# Nanobody mutations at a helical site on flagellin

The site on this Sphingomonadales flagellin posed a mixed chemical problem. Its helices carried leucines, alanines and other nonpolar residues close beside acidic and basic ones, so a binder had to cover greasy surface without burying a charge that had no partner. The binder was a 116-residue nanobody (VHH). All complexes here were modeled, and all binding outcomes are predictions rather than measurements.

Target sequence: MLAFTDPREAYRRSEIEARIQGIGDPGELVRICIEQVVGGLGLALITNKRPDPAARSKALSRALSALIALEMGVDQSAPLAPALMQLYGAAKRSILDSVISFDSEMLGRVRADFVEIGRTLKNA

Starting nanobody: EVKLVESGGGLVQPGGSLRLSCAASGSKYPLLLMGWYRQTPGKQRDLVADILVTGRTNYGDSVKGRFTISRDNTKNTVYLQMNSLKPEDTAVYYCYGRNMGSPPYWGQGTQVTVSS

Backbone model:
């Protein structure tokens, strides 16, 4: 069962917490969060071959926590804010639906989408 | 359901220009990514250009400097301005799009022919 936790507390307990503590660049924080979404979904997808509910739940929780941090970082005054919130919201719903009924194809597509987002942001 | 409808293809002489358009219907919000691939007979589809909802662009090496991709998020439409066209640009051009977590969407294709 994926537990919904405080985004800041969940993110602080992630293996990447030390990397983000000294970063003042908002673009770098976004990039790290995207890497955490991609990584967490990748770890969850590995359990497709051999079910491991605890490892799967932990991996999905990492991805969800990073996604919540991405949402919190959206500049609500920007013209794209509604589109970004919708896209991040769709990803959140996909992860939560997979807690109930794991859908590896959908999560694979979400992971690929975040890989593309990360690629283009990196080349800013 | 999301549909992609291309327009603007045709016959043009070398050195000429064309502008392709592709409108996405069936989605309230802009697609995450829109772009263009092209295919000549017997070959795989090759990336021409794509553009993220934020406006970030990516181009295939053979079209850099000649083609410009843009999008209008209010119309959910992507455009490809093709300048300095060469015979090797002759292909079927396919609009491509993706939403978050969805299967990819493809248009029907529009023929571009660059010939004397």
């Amino acid at each position: 069962m994926l537990a919904f936790t405080d985004p800041r507390e969940a993110y602080r307990r992630s293996e990447i917490e030390a990397r983000i503590q000294g970063i003042g660049d908002p673009g770098e924080l976004v990039r790290i969060c995207i890497e955490q979404v991609v990584g967490g979904l990748g770890l969850a997808l590995i359990t497709n071959k051999r079910p491991d509910p605890a490892a799967r739940s932990k991996a999905l929780s990492r991805a969800l926590s990073a996604l919540i941090a991405l949402e919190m970082g959206v500049d609500q005054s920007a013209p794209l804010a509604p589109a970004l919130m919708q896209l991040y919201g769709a990803a959140k719903r996909s992860i939560l639906d997979s807690v109930i009924s794991f859908d590896s194809e959908m999560l694979g597509r979400v992971r690929a989408d975040f890989v593309e987002i990360g690629r283009t942001l990196k080349n800013a | 359901e999301v549909k992609l409808v291309e327009s603007g293809g045709g016959l043009v002489q070398p050195g000429g220009s064309l502008r392709l358009s592709c409108a996405a219907s069936g989605s309230k919000y802009p697609l995450l990514l829109m772009g263009w691939y092209r295919q000549t007979p017997g070959k795989q589809r090759d990336l021409v250009a794509d553009i993220l909802v934020t406006g970030r662009t990516n181009y295939g090496d053979s079209v850099k400097g000649r083609f410009t991709i843009s999008r209008d998020n209010t119309k959910n439409t992507v455009y490809l301005q093709m300048n300095s066209l060469k015979p090797e640009d002759t292909a079927v051009y396919y609009c491509y799009g993706r939403n978050m977590g969805s299967p990819p969407y493809w248009g029907q294709g529009t023929q571009v022919t660059v010939s004397s």

Numbering runs sequentially along each chain and follows no antibody scheme.

In the starting model, the binder's CDR1 lay against target A83, Q86, L87, D113 and I117, while CDR2 reached target L80, T120 and L121. In CDR3, binder M100 sat among mostly nonpolar side chains, and R98 and G101 made polar contacts around target D113. Each variant was made from, and compared with, the running best, initially the starting design.

## The loops along the target helices

In this binder, L32I with P103L reduced predicted binding. Binder L32, in CDR1, had rested against target L87, D113 and I117, and isoleucine, which branches closer to the backbone, no longer reached I117. In CDR3, leucine kept the proline's contact with target R109. Binder T54 also came away from target L80. The loss could not be assigned to either mutation.

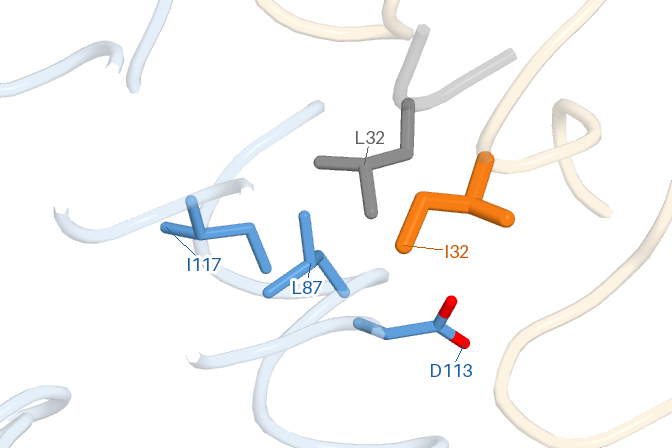
L32I beside target L87, D113 and I117, with the old side chain in gray, the new one in orange and target residues in blue. These views use one predicted model apiece and draw its polar contacts as dashes; a bond that most other predictions lack is treated as absent in the text.

Binding was next modeled for Y29T with S102H, and the result was a large loss relative to the running best. Binder Y29, in CDR1, had lain against target Q86, while S102, in CDR3, only grazed target R109 and D113. The variant could not be placed reliably on the target. Removing the broad tyrosine ring may have mattered, but the histidine could also have contributed.

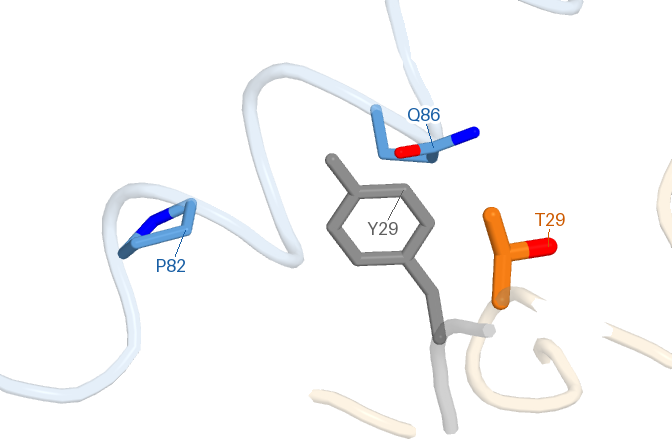
Y29T with target P82 and Q86.

The short version for R56K: likely worse binding, by prediction. Binder R56, in CDR2, had spanned target T120 and L121, whereas lysine met only T120. Since the positive charge was preserved, arginine's reach and flat guanidinium group were probably what suited this surface.

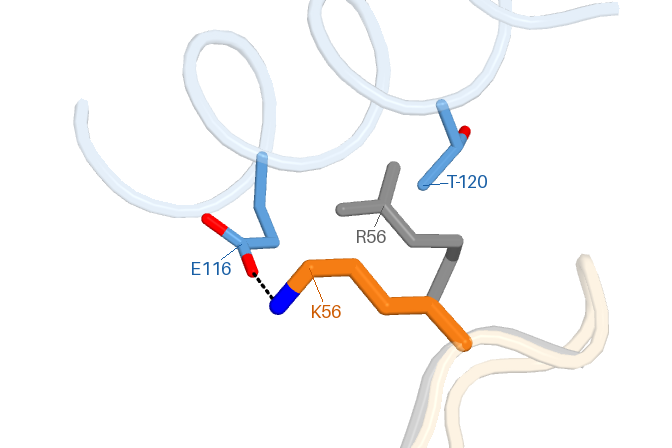
R56K with target E116 and T120, the old binder laid onto the new pose.

With R56M and R98F, the binder was expected to bind much worse. Binder R56 had covered target T120 and L121, and R98 had formed a salt bridge with target D113 while leaning on E116. No dependable arrangement emerged for the variant. Phenylalanine cannot pair with an aspartate, which offered one explanation, though both arginines were replaced together.

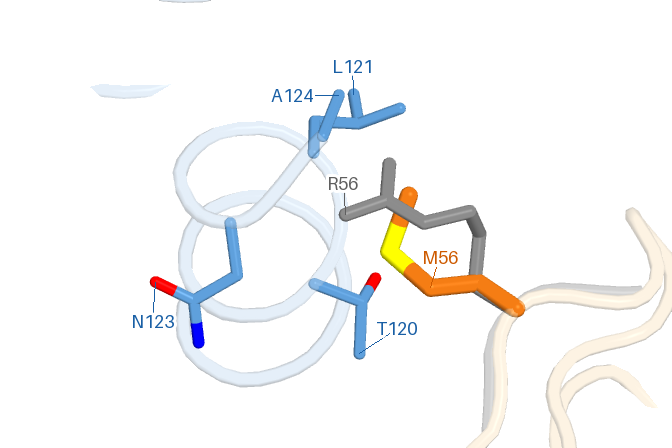
R56M near target T120, L121, N123 and A124, the variant laid onto the earlier design's pose.

Modeling suggested that, upon R98M and S102H, the binder lost much of its affinity. Its position on the target became uncertain. Methionine offered a long side chain but no charge for target D113, and histidine added a ring where serine had skimmed target R109 and D113. Because S102H had also appeared in an earlier large loss, the missing salt bridge was only one possible cause.

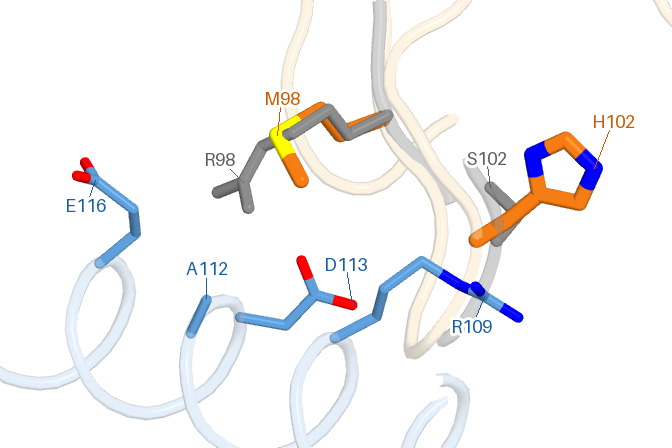
R98M and S102H near target R109, A112, D113 and E116, the variant laid onto the earlier design's pose.

N99G left the nanobody an about equally good binder in the models. This CDR3 position had only marginal contact with target D113 before and after, so the asparagine side chain apparently contributed little. Binder T54 lost its contact with target L80 at no evident cost. The mutation was not carried forward.

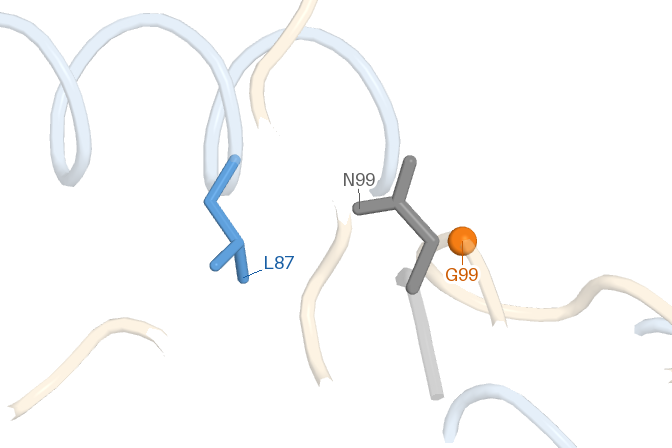
N99G with target L87.

## The nonpolar surface from L87 to I117 and its rim

In this binder, L32I on its own sharply reduced predicted binding. Leucine had bridged target L87, D113 and I117, while the isoleucine variant had no trustworthy placement. The two residues are equal in size and similarly greasy, so shape was the likely issue. The contacts did not explain why the loss had been milder alongside P103L.

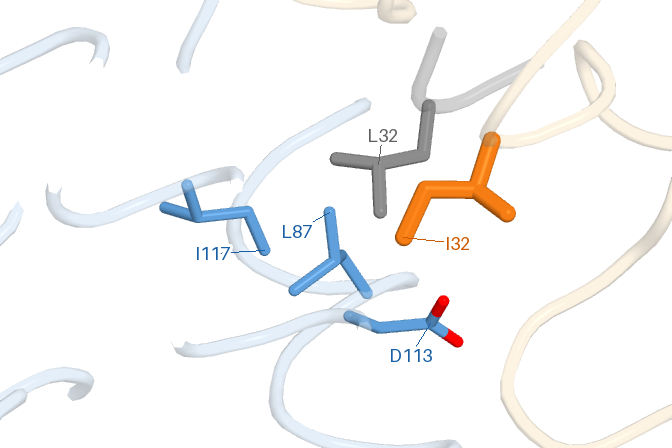
L32I with target L87, D113 and I117.

For Y29S with L52G, the computed result was a large loss of binding relative to the running best. Binder Y29 had covered target Q86, and L52, in CDR2, had lightly brushed target I117 and T120. The modeling settled on no clear complex. Both mutations stripped away side-chain surface, and glycine may also have loosened CDR2, but their effects were not separated.

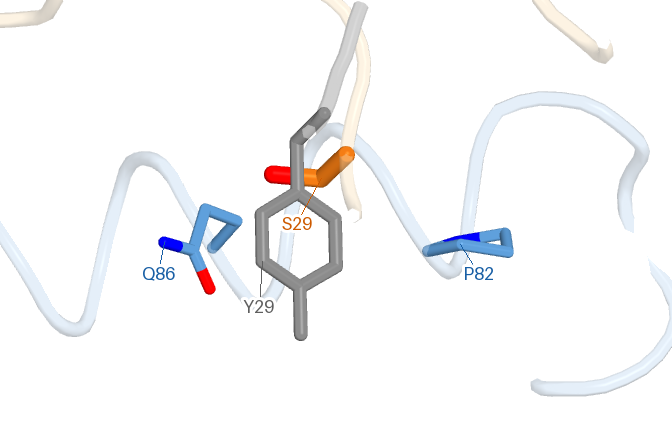
Y29S with target P82 and Q86.

The short version for L52D: much worse predicted binding. Although binder L52 had made only slight contact with target I117 and T120, the aspartate variant could not be docked with confidence. A carboxylate is costly to bury beside an isoleucine, and it may also have added to the repulsion already present between binder D50 and target E116.

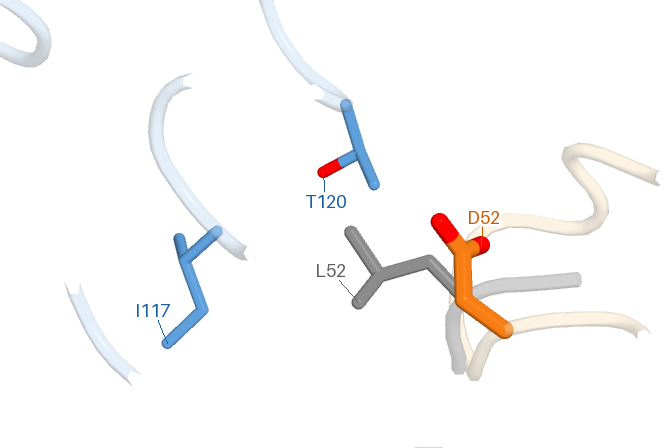
L52D with target I117 and T120.

With M100V, the binder was expected to bind worse. The long, flexible methionine in CDR3 had fitted among target L87, A90, A91, V110, D113 and F114. Valine kept L87, A91 and V110 but fell short of A90, D113 and F114, and binder P103 lost target R109. A short branched side chain seemed to leave this pocket underfilled.

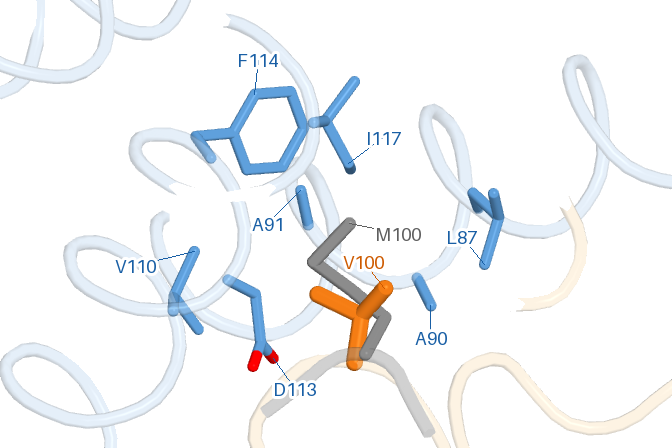
M100V with target L87, A90, A91, V110, D113, F114 and I117.

Modeling suggested that, upon L32M and R56S, the binder lost affinity. Methionine at binder position 32 kept target L87 and D113 but missed I117, while serine at 56 kept target T120 but missed L121. Target A83 exchanged its contact with binder P30 for one with V53, suggesting a small shift. Either mutation could have accounted for the loss.

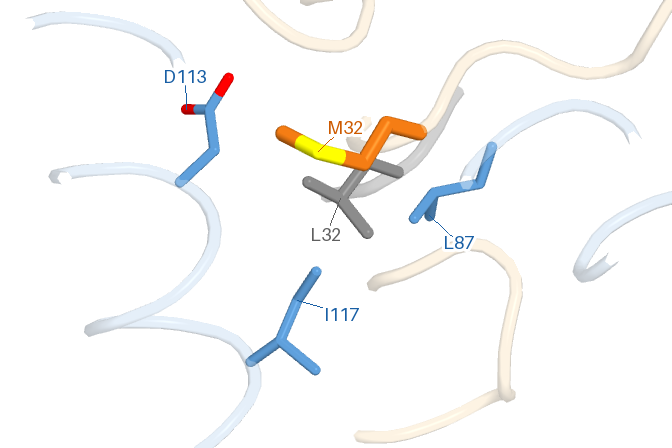
L32M with target L87, D113 and I117.

R56I with M100Y left the nanobody a far weaker predicted binder. No credible complex was obtained to show what replaced the contacts of binder R56 with target T120 and L121, or of M100 with its pocket. A rigid tyrosine ring with a polar tip may have fitted poorly where methionine could bend, although the arginine was removed at the same time.

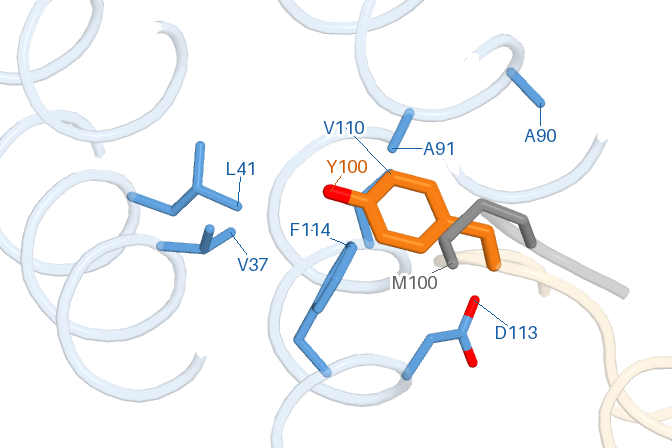
M100Y near target V37, L41, A90, A91, V110, D113 and F114, the variant laid onto the earlier design's pose.

## The edges near R109 and Q86

In this binder, S102R boosted predicted binding. Serine had grazed target R109 and D113, and arginine made only faint contact with R109. Elsewhere, binder R56 gained a contact with target R119. The local contacts did not explain the improvement, though a change in the loop's shape or the binder's seating was possible. This variant became the running best, and subsequent variants carried S102R.

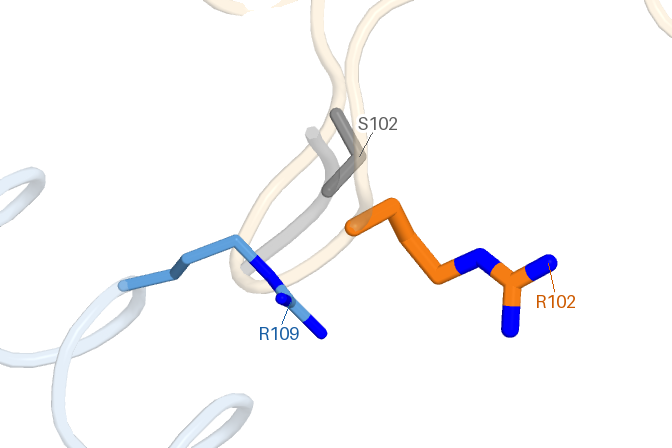
S102R with target R109.

Binding was then modeled for Y29L, and the result was a loss relative to the new running best. Leucine still touched target Q86, as the tyrosine had, but a hydrogen bond between binder T54 and target T120 disappeared. The flat ring may have covered the glutamine better and helped hold the binder at an angle that suited CDR2.

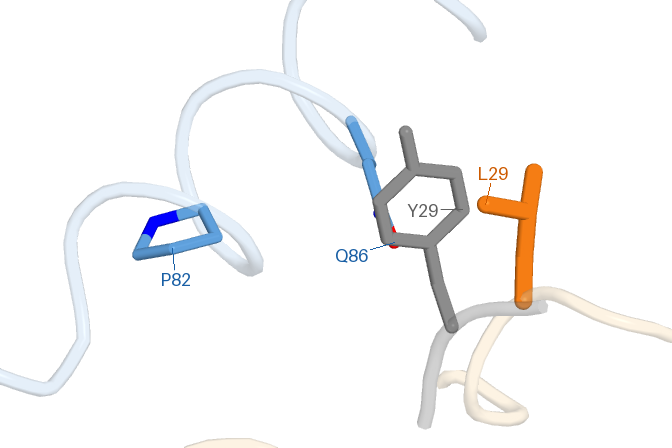
Y29L with target P82 and Q86.

The short version for P103Q: likely much worse binding in the models. Binder P103 had pressed against target R109, which glutamine scarcely reached. Proline offers a compact nonpolar ring and restricts the backbone, so the mutation may have both removed a contact surface and loosened CDR3.

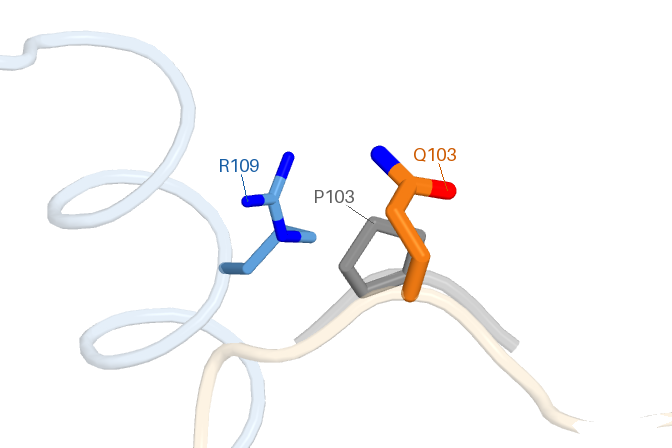
P103Q with target R109.

## CDR3 around target D113

With G101F and P103R, the binder was expected to bind far worse. The backbone of binder G101 had hydrogen-bonded to target R109 and D113, with P103 resting on R109. The variant's placement was unresolved. Phenylalanine could have crowded this close backbone approach, and arginine would have set a positive charge beside target R109, but neither was tested alone.

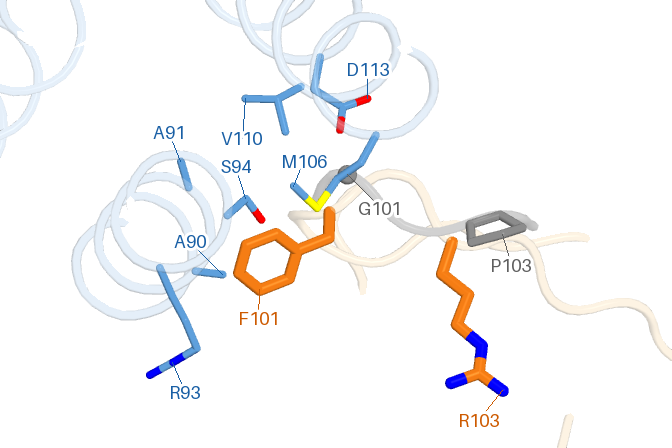
G101F and P103R near target A90, A91, R93, S94, M106, V110 and D113, the variant laid onto the earlier design's pose.

Modeling suggested that, upon V53I and G101A, the binder lost a great deal of affinity. In CDR2, valine had only skirted target L80, A83 and L87, and isoleucine made firmer contact with L80 and L87. Alanine at binder position 101 kept the backbone hydrogen bonds to target R109 and D113. These contacts did not account for the loss. Strain from the added methyl in CDR3 was conceivable, as was crowding by the isoleucine.

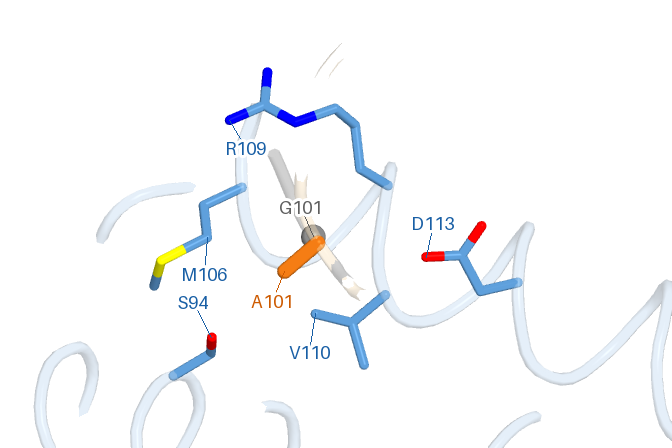
G101A with target S94, M106, R109, V110 and D113.

L33S with R98K left the nanobody a stronger predicted binder. Lysine at binder position 98 preserved the salt bridge with target D113, and position 33, in CDR1, had no consistent target contact as leucine or serine. The hydrogen bond between binder T54 and target T120 was lost. The contacts gave no clear reason for the gain, and neither mutation could be credited alone. Both were kept in the new running best.

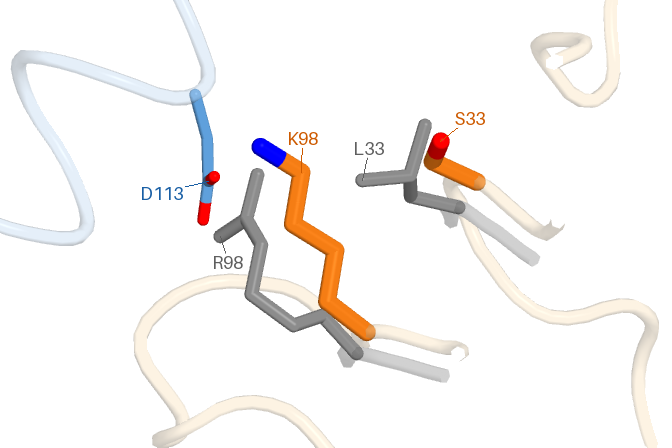
R98K and L33S with target D113.

## The whole interface

The best design overall carried L33S, R98K and S102R. It was predicted to bind far better than the starting nanobody, with moderate confidence in the modeled interface.

Final nanobody: EVKLVESGGGLVQPGGSLRLSCAASGSKYPLLSMGWYRQTPGKQRDLVADILVTGRTNYGDSVKGRFTISRDNTKNTVYLQMNSLKPEDTAVYYCYGKNMGRPPYWGQGTQVTVSS

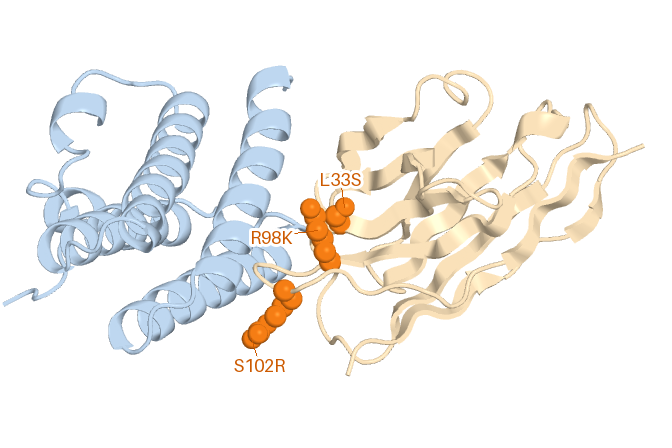
The final complex, with the target in pale blue, the binder in pale orange and side chains that differ from the start as orange spheres.

At the center of the site, the predictions favored a long, flexible nonpolar side chain, binder M100, in the pocket around target L87, A90, A91, V110 and F114. Next to it they favored leucine at binder position 32, whose shape let it span target L87, D113 and I117. Beta-branched replacements fared worse at both positions.

Around target D113 and R109, the favored designs had a positive residue, lysine or arginine, at binder position 98, glycine at 101 and proline at 103. The evidence for 98 and 101 came only from paired mutations. Arginine was preferred to serine at binder position 102, for reasons that remained unclear.

At the edges, the predictions favored tyrosine at binder position 29, against target P82 and Q86, and arginine at 56, against target T120 and N123 in the final model. They argued against an acid at binder position 52, against trimming the side chains at 29, 56 or 100, and, less certainly, against removing the charge at 98 or adding bulk at 101.